Biochemist: How does this starting minibinder sit on its target, a VCBS repeat-containing protein from Rotaria magnacalcarata?

Target: MDLVVANRGDNNVGVFLGYGNGFFVSQKTFTAGSASQPNAVAVGDFNNDMLLDIIIANYGINKVGLLLGHGNGLFVDIKMFSIGYGALPFSVSVGDFNNDRKLDFAVSNEGTNNLKIFLQTC

Starting design: QWRGPTFWVEEDEDENGPYYIFRSDDGETKRAPASKRPVILVFENVRFLPRRIDGRLFVFPAQ

Structural biologist: The binder's first strand pairs with a target strand, setting Trp2 among hydrophobic side chains. Its fifth and sixth strands cover target Phe90, Phe97 and Leu115. All structures and outcomes here are computed, with none measured experimentally.

Biochemist: What happens with leucine in place of the binder's Phe7 and tyrosine in place of Trp8?

Structural biologist: The variant is predicted to bind worse. Phe7 lies against target Ile117, and Trp8 hydrogen-bonds to target Thr112. Smaller replacements may fit less well, but their placement is uncertain.

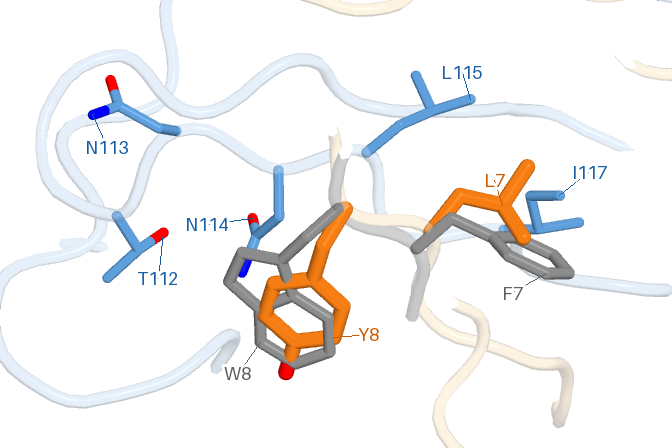
Leucine and tyrosine (orange) in place of Phe7 and Trp8 (gray), near target Thr112, Asn114 and Ile117 (blue). Only one of the repeated predictions is pictured each time, with dashes for its possible hydrogen bonds; the text goes by what most predictions agree on, which may be fewer bonds.

Biochemist: And proline in place of Gly4, with arginine in place of Phe58?

Structural biologist: Predicted affinity is lower, and no reliable pose emerges. Gly4 only grazes the target, whereas Phe58 rests on target Phe90 and Glu110. Losing that aromatic packing may hurt, though either change could be responsible.

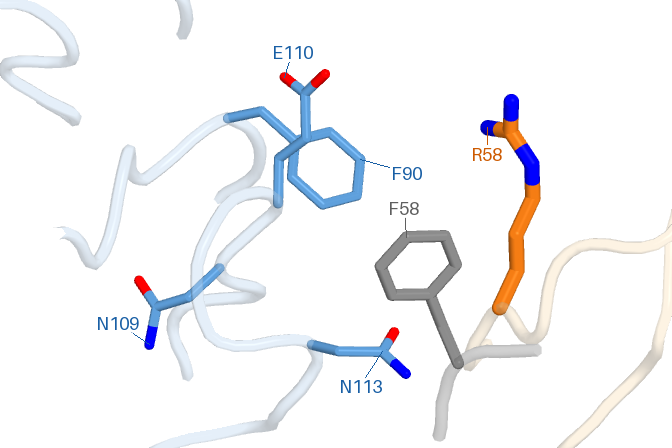
Arginine in place of Phe58, overlaid on the earlier pose near target Phe90 and Glu110.

Biochemist: What about arginine in place of Pro5 and histidine in place of Arg56?

Structural biologist: This pair is predicted to be beneficial, giving the best design so far. Arg5 keeps the backbone bond to target Ile117 without proline's packing, and His56 loses target Glu110. Those losses don't explain the gain; perhaps arginine suits a strand better than proline.

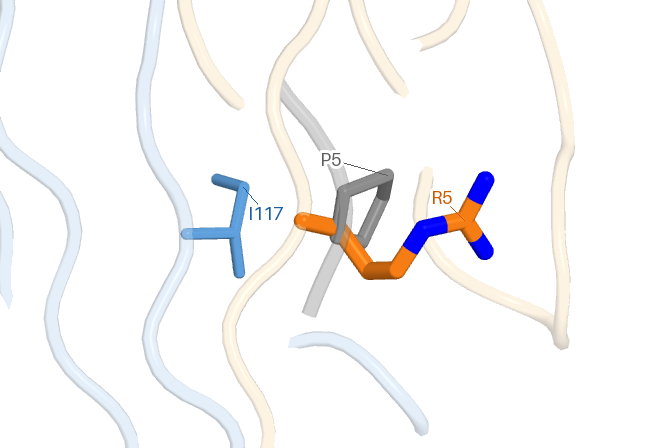
Arginine in place of Pro5, beside target Ile117.

Biochemist: From there, tryptophan in place of Arg3 and leucine in place of Arg5?

Structural biologist: That is expected to be a far weaker binder, with no dependable pose. The arginines bond through their backbones to target Leu119 and Ile117, so the contacts don't reveal why these side chains matter.

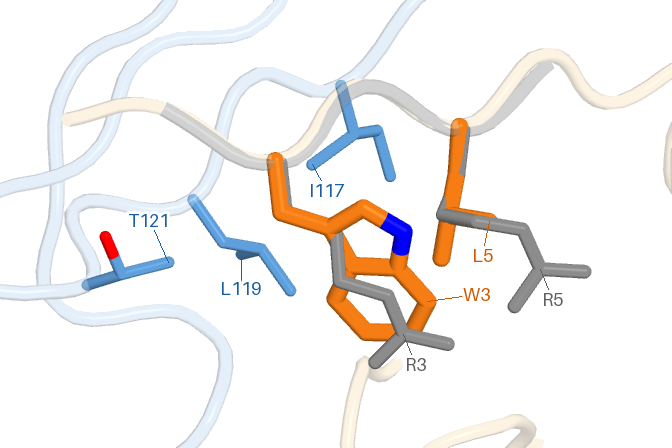
Tryptophan and leucine in place of Arg3 and Arg5, near target Ile117 and Leu119.

Biochemist: Suppose we put asparagine in place of Asp26 and arginine in place of His56?

Structural biologist: Predicted affinity is higher, and both changes carry forward. Position 26 has no stable target contact either way. Arg56 regains its hydrogen bond to the target's Glu110 backbone, plausibly through its longer reach. Binder Thr6 also bonds to target Lys116, and Phe60 meets target Phe90.

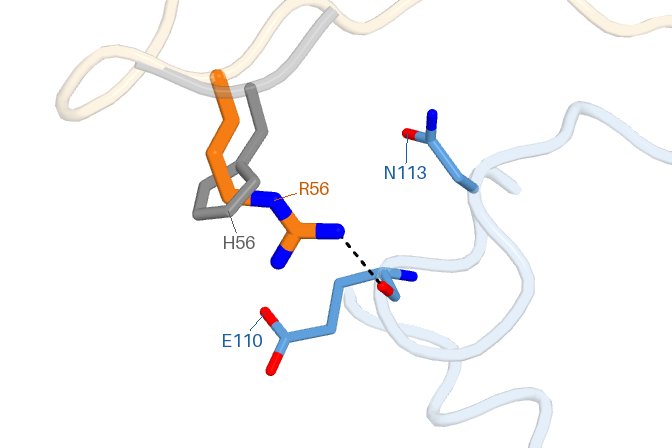
Arginine in place of His56, near target Glu110 and Asn113.

Biochemist: How about asparagine in place of Arg56 and tyrosine in place of Gln63?

Structural biologist: The design is predicted to bind far worse. Tyr63 lies against target Val94, Gly95 and Phe97, which glutamine only brushes, but the short Asn56 loses target Glu110. Added contacts need not mean improvement.

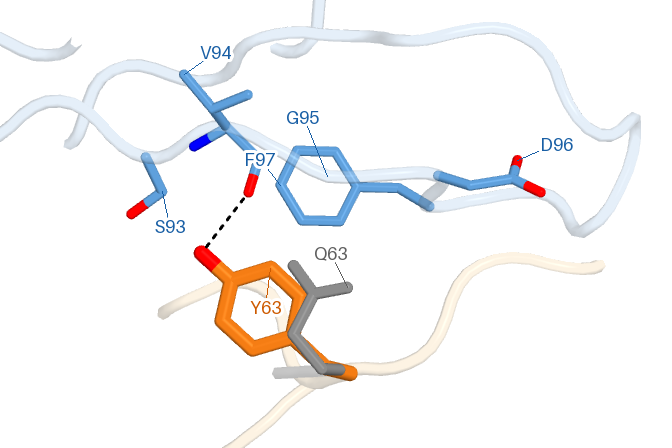
Tyrosine in place of Gln63, beside target Val94, Gly95 and Phe97.

Biochemist: And glutamate in place of Gln1, with valine in place of Pro61?

Structural biologist: Together they are predicted to be strongly deleterious. Gln1 bonds to target Thr121, while Pro61 nestles against target Phe97, Ala106 and Leu115. Either site could be disturbed, but the variant cannot be placed reliably.

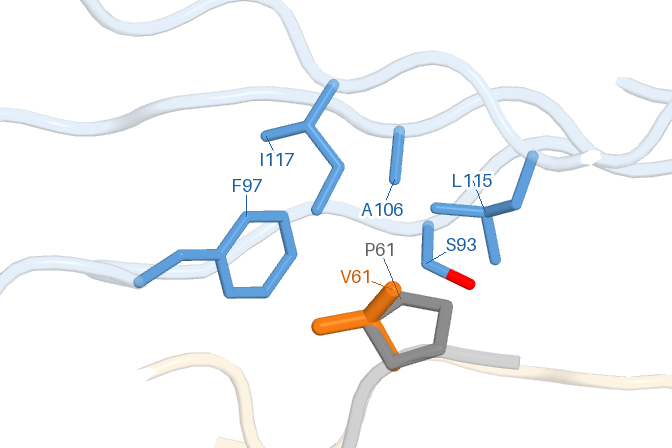
Valine in place of Pro61, near target Phe97, Ala106 and Leu115.

Biochemist: What comes of glycine in place of Val46 and tyrosine in place of Ile53?

Structural biologist: Predicted affinity is much lower, and the pose is uncertain. Neither original residue has much target contact in the best design so far. Glycine's flexibility might instead loosen the binder's fifth strand.

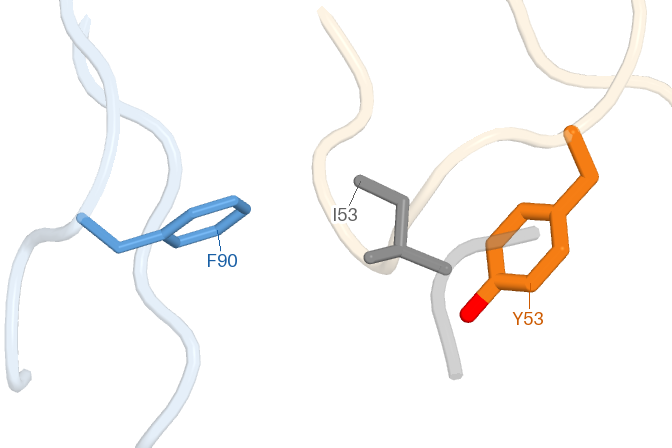
Tyrosine in place of Ile53, overlaid on the earlier pose near target Phe90.

Biochemist: Alanine in place of Val9, with methionine in place of Arg56?

Structural biologist: A much weaker binder is expected. Ala9 loses valine's faint touch on target Asn113. Met56 reaches that residue, but its side chain cannot donate arginine's hydrogen bond to target Glu110, which may contribute.

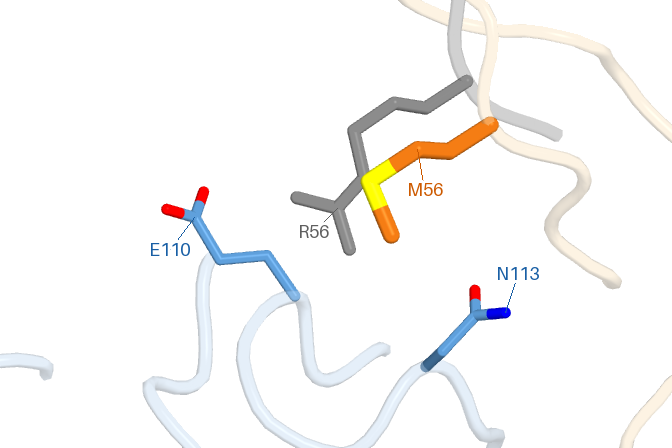
Methionine in place of Arg56, near target Glu110 and Asn113.

Biochemist: What of the round with alanine in place of Phe48 and asparagine in place of Leu57?

Structural biologist: That variant is predicted to bind far worse, without a trustworthy pose. Phe48 covers target Leu115, while Leu57 skims target Asn113. Removing two large hydrophobic groups could undermine the interface or the binder's own fold.

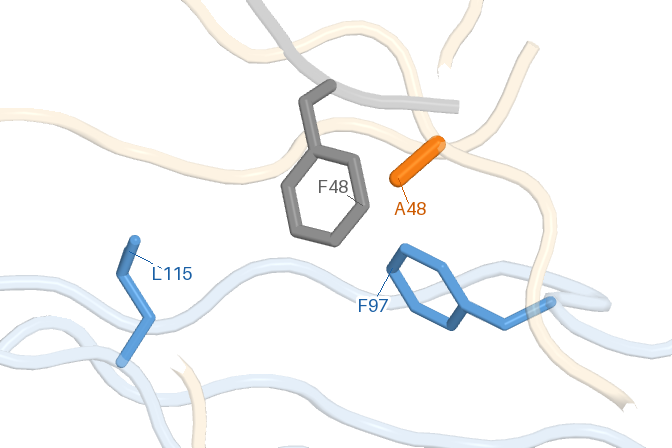
Alanine in place of Phe48, near target Phe97 and Leu115.

Biochemist: And asparagine in place of both Arg3 and Arg56?

Structural biologist: Predicted affinity is far lower. Asn3 preserves the backbone bond to target Leu119, and Arg47 gains one to target Phe97, but Asn56 again misses target Glu110. That recurring loss is suggestive, though never isolated.

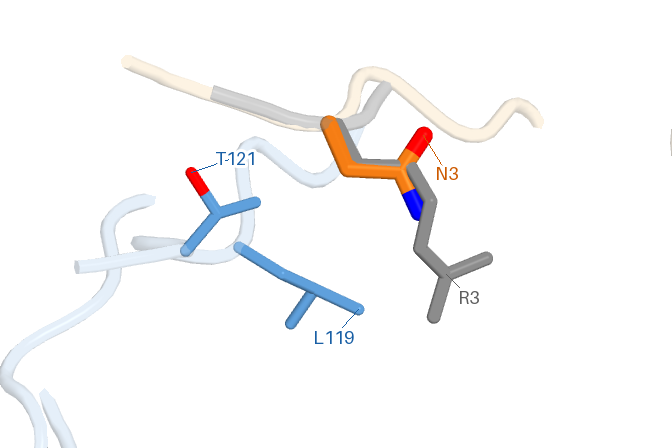
Asparagine in place of Arg3, beside target Leu119 and Thr121.

Biochemist: What about proline in place of Gly4 and tryptophan in place of Tyr20?

Structural biologist: This design is predicted to bind better, and both changes stay. Pro4 packs against target Phe118, which glycine hardly reaches, while position 20 stays off the interface. The ring may fill spare space, though the same proline accompanies a predicted loss when paired with Arg58.

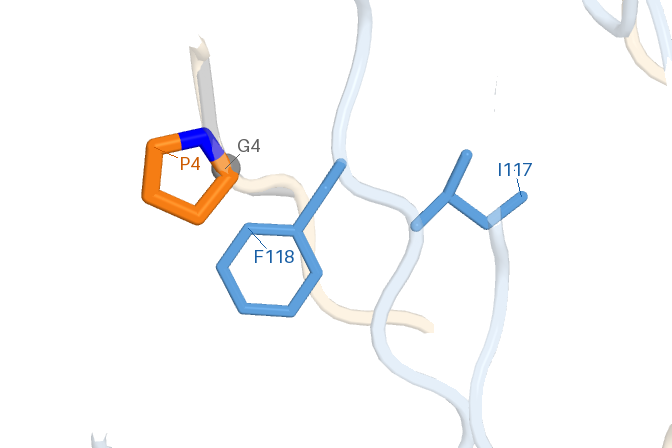
Proline in place of Gly4, beside target Ile117 and Phe118.

Biochemist: Then valine in place of Ile40 and arginine in place of Phe58?

Structural biologist: The pair is predicted to be deleterious. Position 40 makes no lasting target contact. Arg58 still meets target Phe90 and adds a salt bridge to target Glu110, while Thr6 loses packing against target Lys116. Charge pairing may not compensate for an aromatic ring.

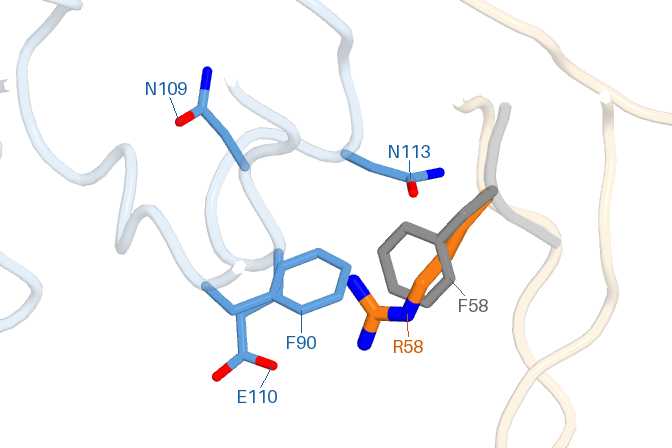
Arginine in place of Phe58, near target Phe90 and Glu110.

Biochemist: And arginine in place of both Lys36 and Phe58?

Structural biologist: It is expected to be a weaker binder. Position 36 remains off the interface, and Arg58 loses target Phe90, despite gains elsewhere. With three different partner changes, Arg58 accompanies a predicted decline, suggesting phenylalanine suits this spot better.

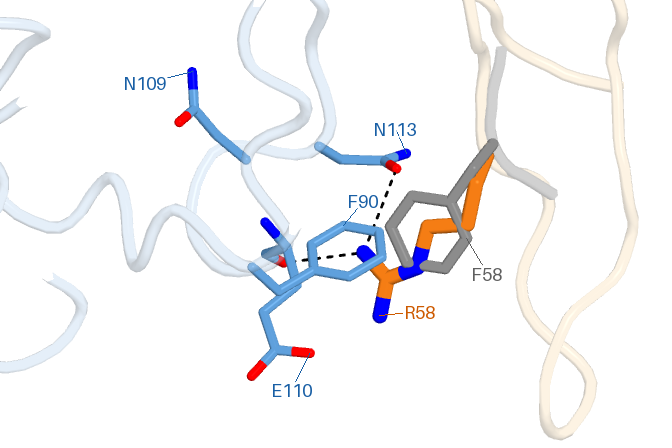
Arginine in place of Phe58, with target Phe90, Asn109 and Glu110.

Biochemist: How about lysine in place of Arg3 and glutamate in place of Pro61?

Structural biologist: Predicted affinity is higher, making this the best design so far. Lys3 retains the backbone bond to target Leu119. Glu61 trades proline's hydrophobic packing for contact with target Gly95 and a hydrogen bond to the target's Asp96 backbone. Val9 now pairs with target Asn113, and this longer strand pairing may outweigh contacts lost along the sixth strand.

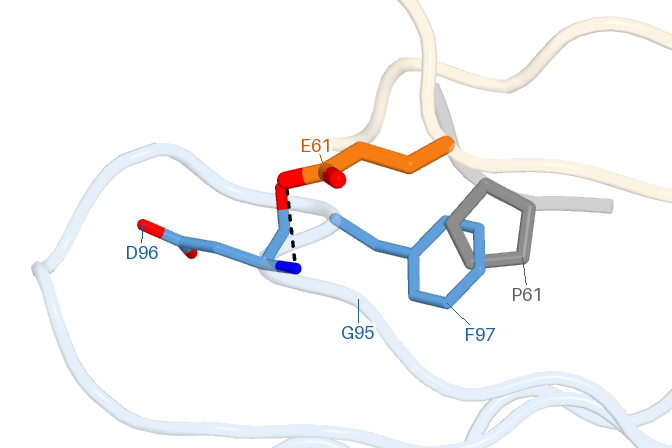
Glutamate in place of Pro61, near target Gly95 and Asp96, with the old binder overlaid on the new pose.

Biochemist: What follows from methionine in place of Pro4 and glutamine in place of Leu57?

Structural biologist: The result is predicted to bind much worse. Met4 keeps target Phe118 and adds Lys116. Gln57 swaps a backbone bond to target Ser108 for contacts with target Phe90 and Glu110. Binder Arg56 and Phe58 both leave Phe90, possibly a costly rearrangement.

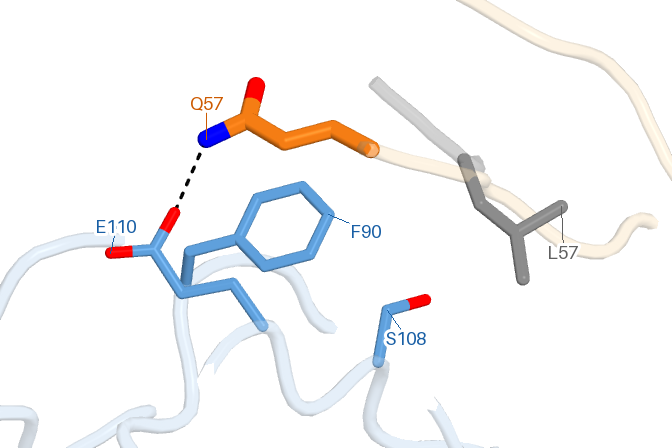
Glutamine in place of Leu57, near target Phe90, Ser108 and Glu110.

Biochemist: And lysine in place of Phe58, with proline in place of Glu61?

Structural biologist: These are predicted to be highly deleterious. Pro61 recovers its hydrophobic contacts, and Lys58 touches target Phe90 but loses Ser91. Val9 also stops pairing with target Asn113. The missing aromatic ring and shortened pairing may both matter.

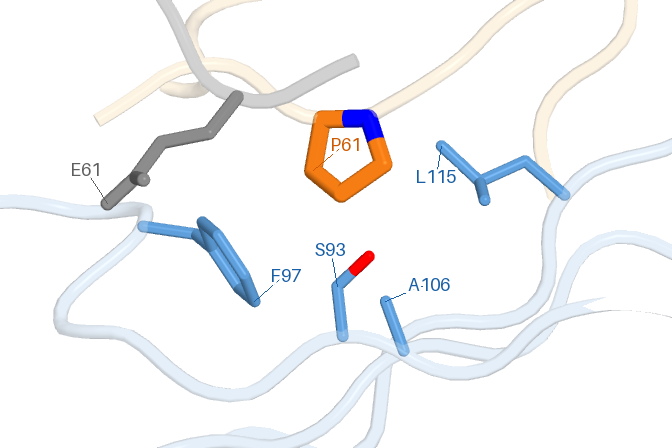
Proline in place of Glu61, near target Phe97, Ala106 and Leu115, with the old binder overlaid on the new pose.

Biochemist: Which design is best overall?

Structural biologist: The one carrying Lys3, Pro4, Arg5, Trp20, Asn26 and Glu61, which is predicted to bind far better than the start, with a confidently modelled interface.

Its sequence is: QWKPRTFWVEEDEDENGPYWIFRSDNGETKRAPASKRPVILVFENVRFLPRRIDGRLFVFEAQ

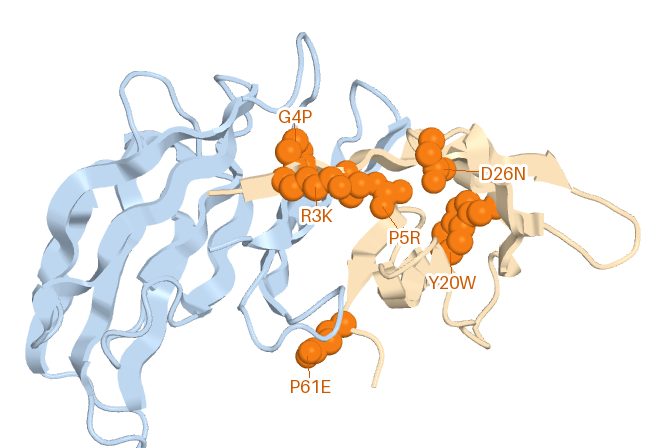
The final complex, with the target pale blue, the binder pale orange and side chains differing from the start as orange spheres.

Biochemist: So what does this target want from a binder?

Structural biologist: The predictions favor backbone pairing from binder positions 1, 3, 5, 7 and 9 along target Thr121 to Asn113. Hydrophobic side chains support it: Trp2 and Pro4 against target Phe118, and Phe7 and Phe48 over target Leu115 and Ile117. They also favor aromatic Phe58 on target Phe90, long, positive Arg56 near target Glu110, and polar Glu61 at the target's Asp96 backbone.

They tend to disfavor positive charge at binder position 58, asparagine or methionine at 56, hydrophobic replacements at 3 and 5 together, and stripping hydrophobic bulk from the fifth and sixth strands. Since every round pairs two changes, each single-position preference remains an inference.